# Exploring an antibody interface with a Bacteroides lipocalin-like protein

The target was a lipocalin-like domain-containing protein from Bacteroides: MIACSNNQNMLVGKWKLVNTSSPQRMNKSLEKGLIWEFNEDNTYTSSSFEGVNSQGGWRAEGSILYMTDAGIADKDNTVGEMEMIKLTEDNLTVRISNGHDWIDLMFQKMIE

The starting binder was an antibody Fv: VH: EVTLKESGPALVKPTQTLTLTCTFSGFSPGFIFGKFGWIRQPPGKALEWLANIDFEDDKYYNPSLKNRLTISKDTSKNQVVLTMTNMDPVDTATYYCAREDIFPRFVWGQGTMVTVSS VL: DIQMTQSPSSLSASVGDRVTITCLASEDINYYLAWYQQKPGKAPKLLIYAADKLESGVPSRFSGSGSGTDYTLTISSLQPEDFATYYCQQYYSDRWTFGGGTKVEIK

Computed backbone of the complex, before any changes:
């Protein structure tokens, strides 16, 4: 499979969490309808039916998604990273790993 | 690695409100999914959990201290704040901030000693 | 809330002894259990997470076991630096709870 060289453009939009490899940790987020919205200005919001939960910065470099709760994600402020193990026009799967343990989150792109 | 540092007053008078700030910094996989909490330990006594706030801004409080505690997160400042009202000498303790990640693993701050006396 | 009953509250043992500390949860916590070591004047130090996973840099003489409601911390050969109070903590629920602690004293 040829990886998309413009992952930032494909990520822009709203993504709803639809499944996870770790329901005990993320079941509330599934029930609340967790949504990530990635904006072209490299800001994001995390929200649910209860409203906006948090906001911060994001960027993508190759297959790695960087996100932070404190402003625009960059090398000095990036506090988290995830591997995008699947990214298509409609589907995003991110893997969060500490080198031994991992959790996958599966998102589906929302129609605006 | 994420690091945590507690800050706040070392001395508080009875009936006053205590405000403690936990400042977080650093790096971890999936950091945005962290749950932050506050724990205290009176001198010579066991650890006592106070409050948690998760990444979806859901808040949980120790029921034995209900109505005295408020926890909040200010993402623009990388801070988690605990407010505890109506302080009493029995609330003298070391107060810790801690973070649980999604795997789950834990990181603790160094703690800050708060003395409540006249 | 999930109650954590930790036993014993204190014990004395000699260097080289095998030490066992137990925690009983009031309901199934599905391996969401941590063990901490705390020395006087210091913050708790994580030893074991997820019931049986050893934290990086922790000596292999420490191990965790158990399932459901019953969990155990074992020190296979007690060393002088293992003087401390040990705590268990459940994090299965959004309301963490801690055991009462076990003070380990070396004879």
């Amino acid at each position: 499979m040829i990886a998309c060289s413009n992952n930032q453009n494909m990520l822009v939009g709203k993504w709803k969490l639809v499944n996870t490899s770790s329901p005990q940790r993320m079941n509330k987020s599934l029930e609340k309808g967790l949504i990530w919205e990635f904006n072209e200005d490299n800001t994001y919001t995390s929200s649910s039916f209860e409203g906006v939960n948090s906001q911060g910065g994001w960027r993508a470099e190759g297959s790695i998604l960087y996100m932070t709760d404190a402003g625009i994600a960059d090398k000095d402020n990036t506090v988290g990273e995830m591997e995008m193990i699947k990214l298509t026009e409609d589907n995003l799967t991110v893997r969060i790993s500490n080198g031994h343990d991992w959790i996958d989150l599966m998102f589906q792109k929302m129609i605006e | 690695e994420v690091t945590l540092k507690e800050s706040g007053p070392a001395l508080v008078k009875p009936t006053q409100t205590l405000t403690l700030t936990c400042t977080f910094s650093g790096f971890s996989p999936g950091f945005i999914f962290g749950k932050f909490g506050w724990i205290r330990q009176p001198p010579g006594k066991a650890l006592e959990w106070l409050a948690n706030i998760d990444f979806e801004d859901d808040k949980y409080y120790n029921p034995s201290l209900k109505n005295r505690l408020t926890i909040s997160k200010d993402t623009s400042k990388n801070q988690v704040v605990l407010t505890m009202t109506n302080m009493d000498p029995v609330d003298t303790a070391t107060y810790y901030c801690a973070r649980e990640d999604i795997f789950p693993r834990f990181v603790w701050g160094q703690g800050t000693m708060v003395t409540v006396s006249s | 809330d999930i109650q954590m009953t930790q036993s014993p509250s204190s014990l004395s043992a000699s260097v080289g002894d095998r030490v066992t500390i137990t925690c009983l949860a009031s309901e199934d916590i599905n391996y969401y259990l941590a063990w901490y070591q705390q020395k006087p004047g210091k913050a708790p130090k994580l030893l074991i997470y997820a019931a049986d996973k050893l934290e990086s840099g922790v000596p292999s003489r420490f191990s965790g076991s158990g399932s459901g409601t019953d969990y155990t911390l074992t020190i296979s050969s007690l060393q002088p630096e293992d003087f401390a109070t040990y705590y268990c903590q459940q994090y299965y629920s959004d309301r963490w709870t801690f055991g009462g602690g076990t003070k380990v004293e070396i004879k």

Antibody residues are marked HC (heavy chain) or LC (light chain), and unmarked residues belong to the target. Numbering is sequential along each chain. Every structure and binding effect described here was computed, not measured.

The site combined a helical stretch carrying Arg25, Met26, Lys28 and Lys32 with strands bearing Trp36, Val79, Ile96 and Leu105. CDR-H1 lay mainly against the strands, CDR-H2 faced the lysines, and CDR-H3 reached from Arg25 to the loop containing target Asp101. Each mutant was made from the best design so far, called the baseline, and compared with it.

## CDR-H1 and the basic helical stretch

The first mutant had isoleucine in place of HC Phe31, which rested on Val79, and valine in place of HC Phe33, which touched Met26, Trp36, Ile96 and Leu105. Predicted affinity fell sharply. The pose shifted, HC Ile31 only grazed Ser54, and HC Val33 kept just Met26. The smaller side chains probably covered the hydrophobic surface poorly.

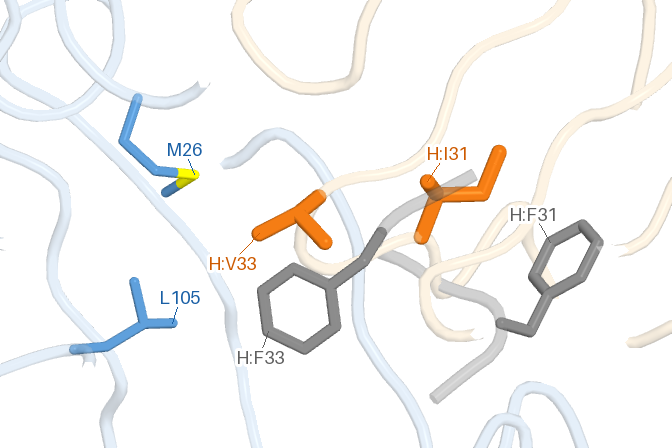
Isoleucine and valine in place of HC Phe31 and HC Phe33 near Met26 and Leu105, with the old binder overlaid on the new pose (old side chains gray, new orange, target blue). Only one of the repeated predictions is pictured each time, with dashes for its possible hydrogen bonds; the discussion ignores those that don't recur across predictions.

Next came methionine in place of HC Glu100, the salt-bridge partner of Arg25. Predicted affinity decreased. Methionine found no lasting contact, and the antibody shifted, gaining light-chain contacts while losing some in CDR-H1. The charge pair may have helped position the binder.

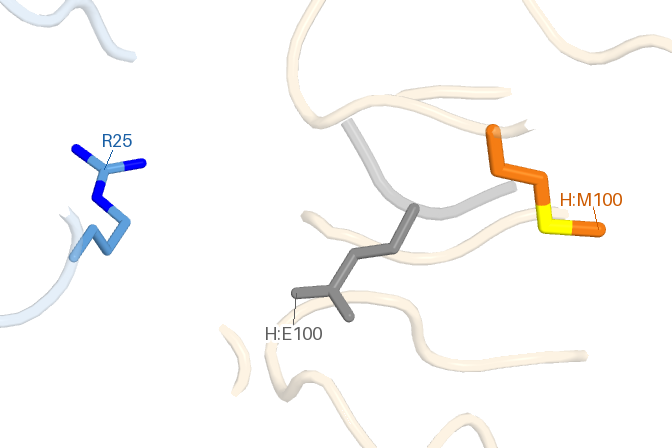
Methionine in place of HC Glu100, shown with Arg25.

Tryptophan in place of HC Glu100 was then paired with glutamine in place of HC Glu56, which hydrogen-bonded to Ser29 and touched Asn53. Predicted binding was reduced. In a shifted pose, tryptophan had no stable partner and glutamine merely brushed the helix. Bulk apparently could not replace the charge facing Arg25, although the glutamine may also have contributed.

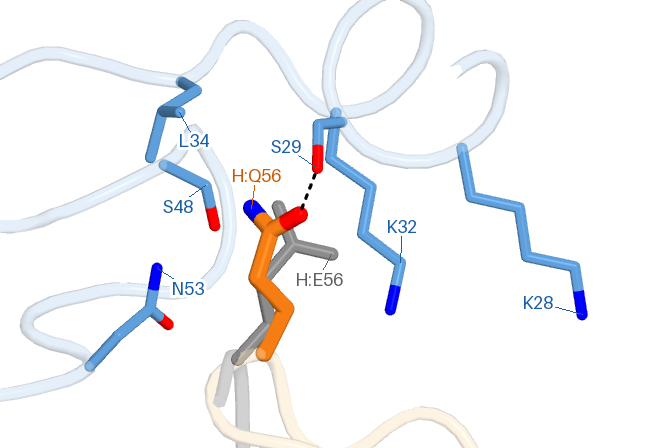
Glutamine in place of HC Glu56, near Lys28, Ser29, Lys32 and Asn53.

## CDR-H3 and the light chain

Another mutant put leucine in place of HC Phe103, which lay against Ile96, Ser97, Asn98 and target Asp101, and arginine in place of LC Lys53, which had no persistent contact. Predicted affinity rose, and both substitutions entered the baseline. Leucine kept the ring's partners and added Trp102 and Ile103, while arginine formed a salt bridge with target Asp101. Better fit, the new charge pair or both could explain the gain.

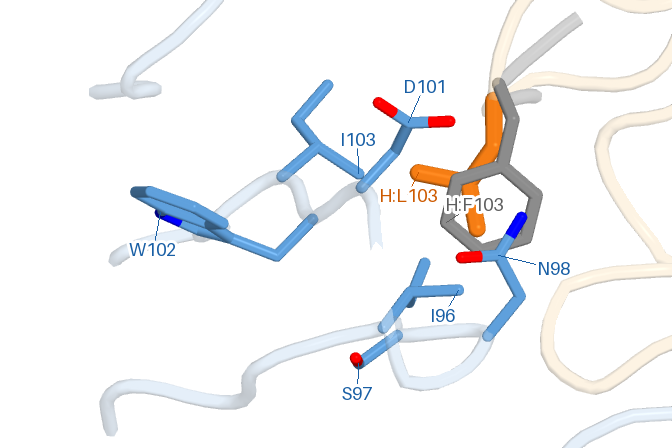
Leucine in place of HC Phe103, with target Ile96, Asp101, Trp102 and Ile103.

Glutamate in place of HC Ile102, which touched Met26, Ile96 and Ile103, came with aspartate in place of LC Tyr91, which skimmed Arg25. The pair was predicted to destabilize the complex severely. No reliable pose emerged, so the cost of burying charge near hydrophobic residues is only a possible explanation.

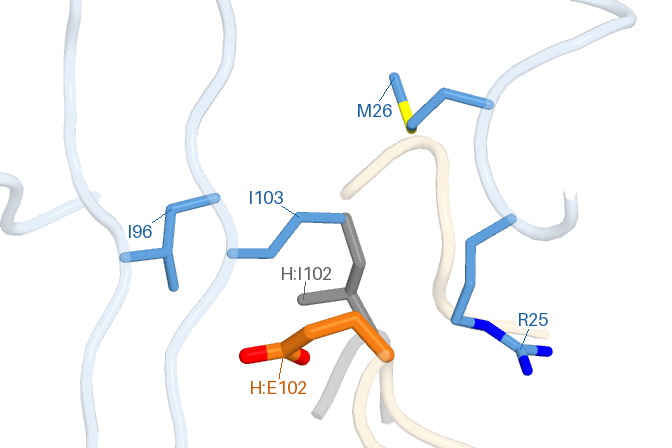
Glutamate in place of HC Ile102, overlaid on the earlier pose with Arg25, Met26, Ile96 and Ile103.

## CDR-H2 and its neighboring loops

HC Glu56 now made a salt bridge with Lys32 alongside its Ser29 and Asn53 contacts. With tyrosine in place of HC Glu56, predicted binding was improved, and this mutant became the baseline. Tyrosine preserved the Ser29 hydrogen bond and lay against Lys28, Ser29, Lys32, Ser48 and Asn53. Lysines have long hydrocarbon stems, and broader packing here probably outweighed the lost salt bridge.

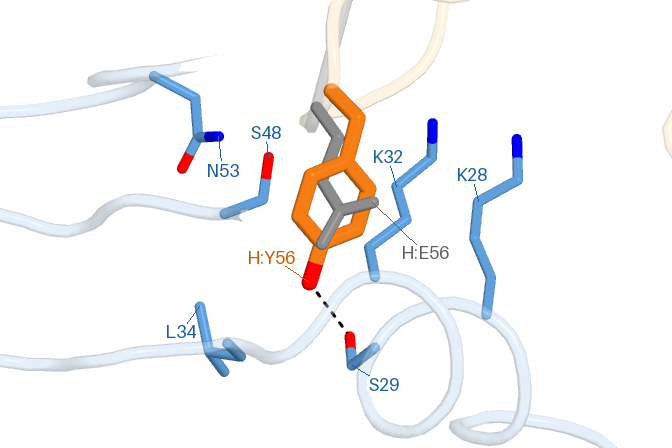
Tyrosine in place of HC Glu56, among Lys28, Ser29, Lys32, Ser48 and Asn53.

Arginine in place of that HC Tyr56 was combined with leucine in place of HC Phe33, whose hydrophobic partners now included Leu34. Predicted affinity fell. Leucine scarcely reached Trp36, Ile96 and Leu105, while arginine kept the Ser29 bond but brought positive charge close to Lys28. Both looser packing and repulsion were plausible causes.

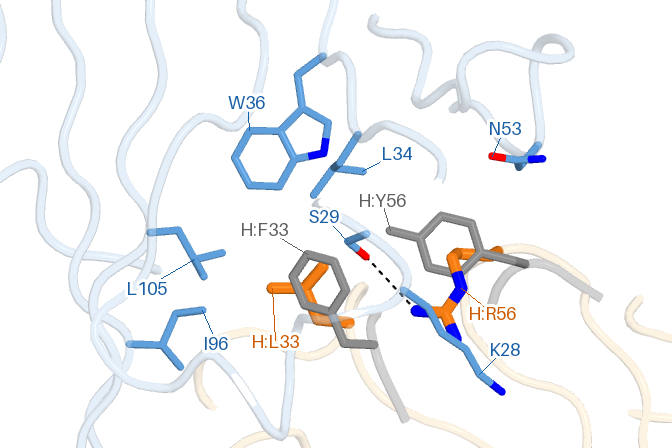
Arginine and leucine in place of HC Tyr56 and HC Phe33, with Lys28, Ser29, Trp36, Ile96 and Leu105.

HC Asp58 formed salt bridges with Lys28 and Lys32, close to the like-charged Glu50. Glutamate in its place was tested with valine in place of HC Asp101, which made a backbone hydrogen bond to Arg25. Predicted affinity decreased greatly. Glutamate lost Lys28 yet stayed near Glu50, and the Arg25 bond disappeared. Either loss could have been responsible.

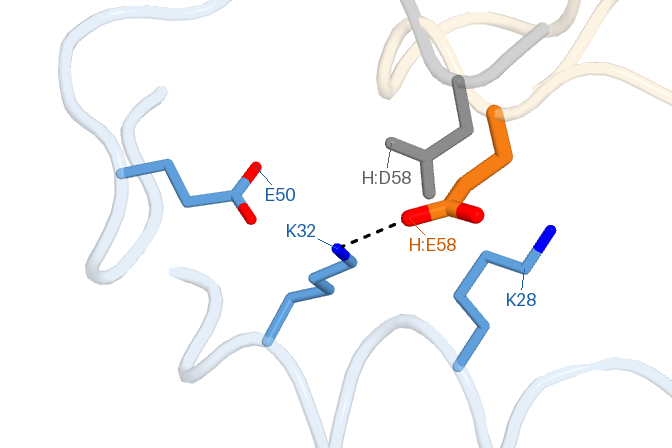
Glutamate in place of HC Asp58, with Lys28, Lys32 and Glu50.

Tyrosine in place of the lysine-bridging HC Asp58, tested alone, was expected to reduce affinity steeply. The ring touched both lysines and hydrogen-bonded to Lys32 and Glu50, but the salt bridges were gone. Unlike HC position 56, this position seemed to need its negative charge.

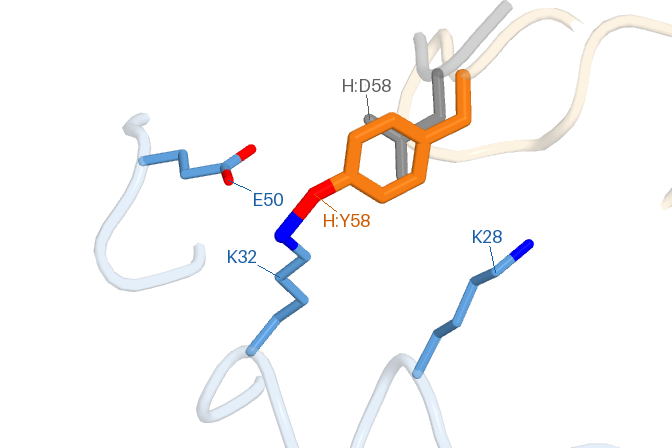
Tyrosine in place of HC Asp58, with Lys28, Lys32 and Glu50.

Asparagine in place of HC Asp58 and glutamine in place of HC Asp101 again altered the partners of the lysines and Arg25. Predicted binding was greatly reduced. The pose moved, asparagine only grazed Lys32, and glutamine held no lasting contact. This fitted a need for charge at HC position 58 without isolating it.

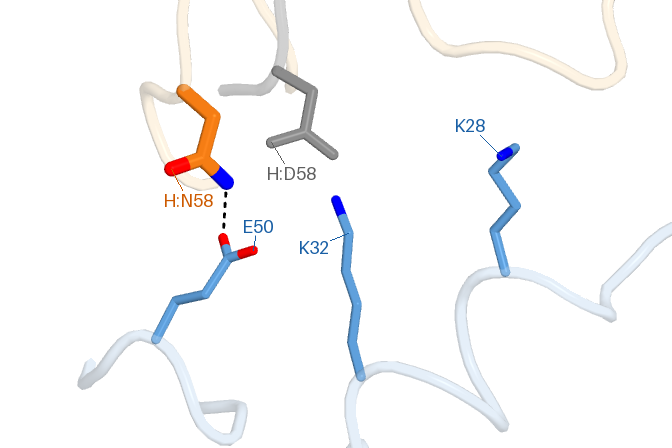
Asparagine in place of HC Asp58, with Lys28, Lys32 and Glu50.

## The strands around Ser54 and Val79

Proline in place of HC Phe31, which rested on Val79, accompanied serine in place of HC Phe55, which covered Asn53 and Ser54. Predicted affinity decreased. Proline touched Asp69 and Val79, but HC Ile32 lost its backbone hydrogen bond with Val79, and serine hardly reached Asn53. A disturbed backbone or the missing ring at HC position 55 could account for this.

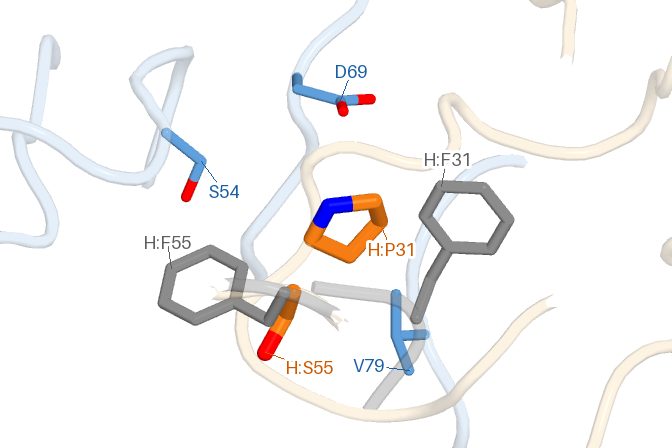
Proline and serine in place of HC Phe31 and HC Phe55 near Ser54, Asp69 and Val79, with the old binder overlaid on the new pose.

Tyrosine in place of the same HC Phe55 came with valine in place of HC Ile102, which now touched Arg25 and Met26. Predicted affinity increased, and both were carried forward. Tyrosine retained the ring's packing and added hydrogen bonds to Ser46 and Ser54. Valine kept only a backbone hydrogen bond to Arg25. The added hydroxyl offered a likely explanation, but neither substitution was tested alone.

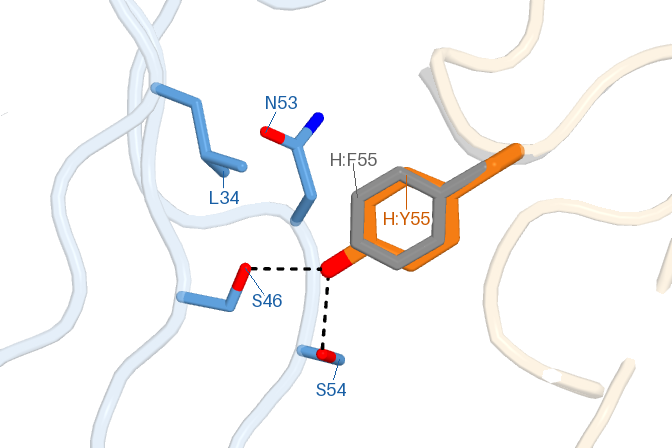
Tyrosine in place of HC Phe55, with Leu34, Ser46, Asn53 and Ser54.

Glycine in place of HC Ser28, which lightly brushed Val79, left predicted binding essentially unchanged, and the baseline was kept. Glycine made no stable contact, suggesting that the serine side chain had contributed little.

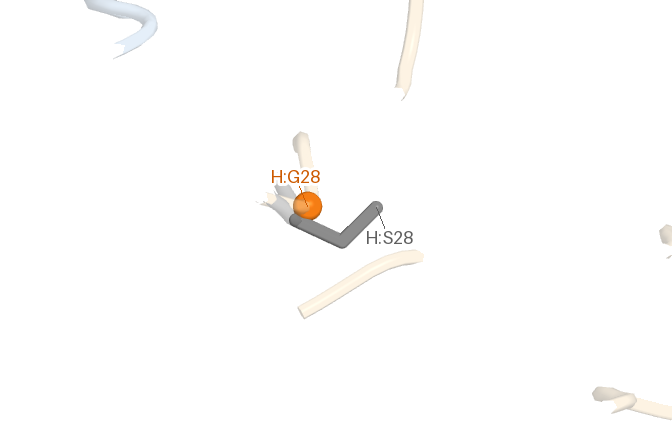
Glycine in place of HC Ser28, with no target residue close enough to draw.

## The hydrophobic patch around Trp36

The following mutant carried arginine in place of HC Phe33, which occupied the hydrophobic patch, and asparagine in place of HC Asp54, which paired with Lys28. Predicted affinity fell drastically. The pose was too uncertain to interpret, though putting charge into the patch and removing a salt bridge could both be costly.

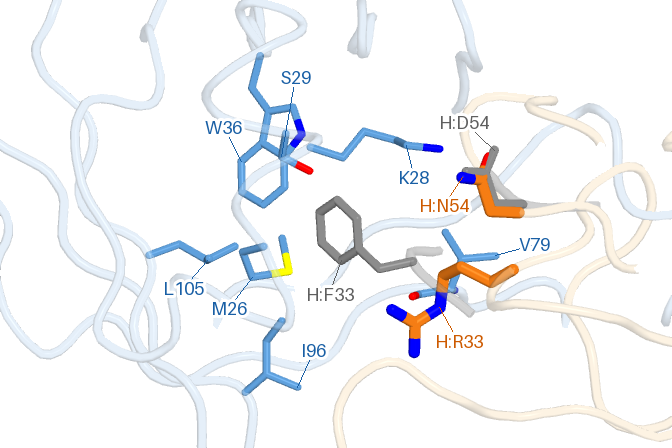
Arginine and asparagine in place of HC Phe33 and HC Asp54, overlaid on the earlier pose with Met26, Lys28, Trp36 and Ile96.

Histidine in place of the same HC Phe33 was paired with valine in place of HC Phe27, which lay along Thr78, Gly80 and Glu81. Together they were predicted to destabilize the complex strongly. The antibody adopted a different pose, with valine on Asp69 and histidine hydrogen-bonded to Tyr44 and the Gln55 backbone. The more polar ring may have suited the patch poorly, though losing HC Phe27 could also have mattered.

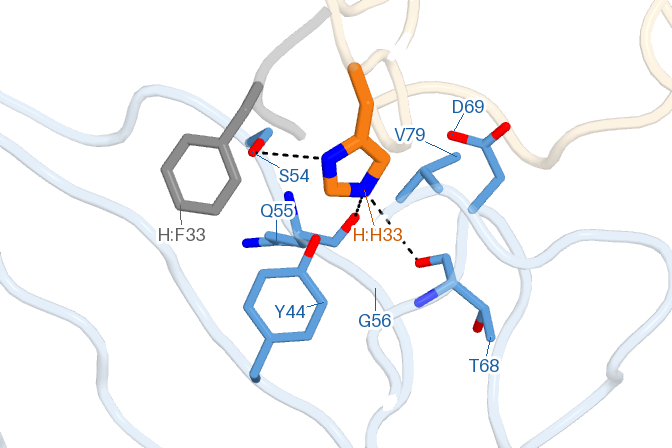
Histidine in place of HC Phe33 near Tyr44, Gln55, Asp69 and Val79, with the old binder overlaid on the new pose.

## Contacts with Val79, Gln24 and Ile96

Aspartate in place of HC Phe31, which touched Val79 and bonded to its backbone, was combined with phenylalanine in place of LC Tyr32, which leaned on Gln24 and Arg25. Predicted binding was about the same, and neither was retained. Aspartate lost contact with the target, phenylalanine kept both partners, and LC Asp94 gained a salt bridge with Lys28. This tolerance hinted that the first mutant had suffered mainly from losing HC Phe33.

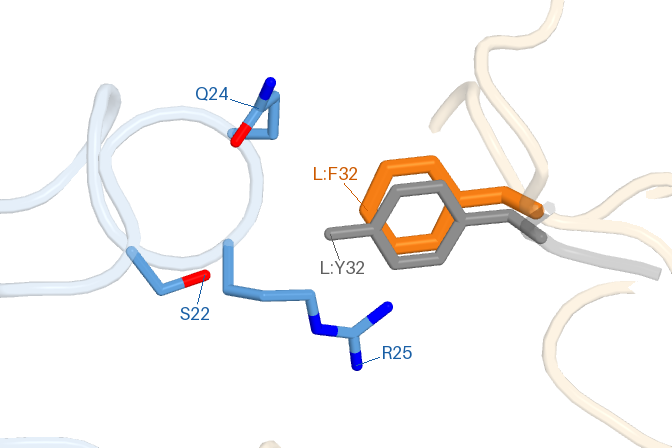
Phenylalanine in place of LC Tyr32, with Ser22, Gln24 and Arg25.

HC Leu103 contacted target residues 96 to 98 and 101 to 103. With valine in its place, predicted affinity held roughly steady, so the baseline stood. Valine gave up Ser97 and Ile103, while neighboring HC Val102 picked up Ile96, perhaps compensating.

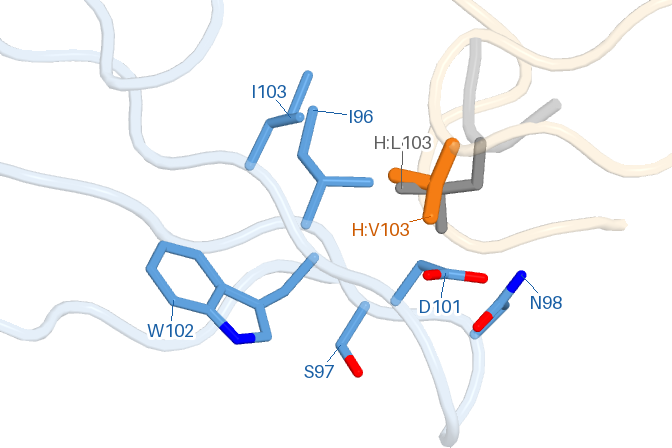
Valine in place of HC Leu103, with target Ile96, Asn98, Asp101 and Trp102.

## The interface as a whole

The best design had tyrosines in place of HC Phe55 and HC Glu56, valine in place of HC Ile102, leucine in place of HC Phe103 and arginine in place of LC Lys53. Its interface was modelled with confidence, and predicted binding was greatly improved over the start.

Its sequence was: VH: EVTLKESGPALVKPTQTLTLTCTFSGFSPGFIFGKFGWIRQPPGKALEWLANIDYYDDKYYNPSLKNRLTISKDTSKNQVVLTMTNMDPVDTATYYCAREDVLPRFVWGQGTMVTVSS VL: DIQMTQSPSSLSASVGDRVTITCLASEDINYYLAWYQQKPGKAPKLLIYAADRLESGVPSRFSGSGSGTDYTLTISSLQPEDFATYYCQQYYSDRWTFGGGTKVEIK

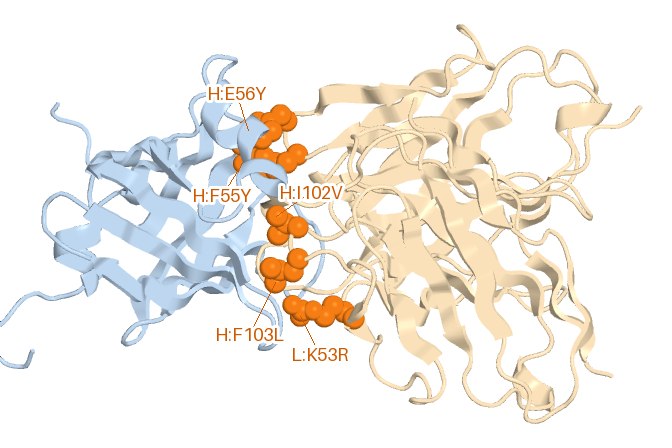
The final complex, with the target pale blue, the binder pale orange and the substituted side chains as orange spheres.

The predictions favored a hydrophobic anchor flanked by matched charges: phenylalanine at HC position 33 against the Trp36 patch, aspartate at HC position 58 between Lys28 and Lys32, and glutamate at HC position 100 facing Arg25. They also favored tyrosine at HC position 56, which combined packing with hydrogen bonding. Paired substitutions gave less direct support to tyrosine at HC position 55, aliphatic side chains at HC positions 102 and 103, LC Arg53 opposite target Asp101, and keeping HC Asp54 and HC Asp101.

HC positions 28 and 31 appeared more permissive. The changes to avoid, as predicted, were neutralizing HC Asp58 or HC Glu100 and, judging from double mutants, putting a smaller or more polar side chain at HC position 33 or a charge at HC position 102.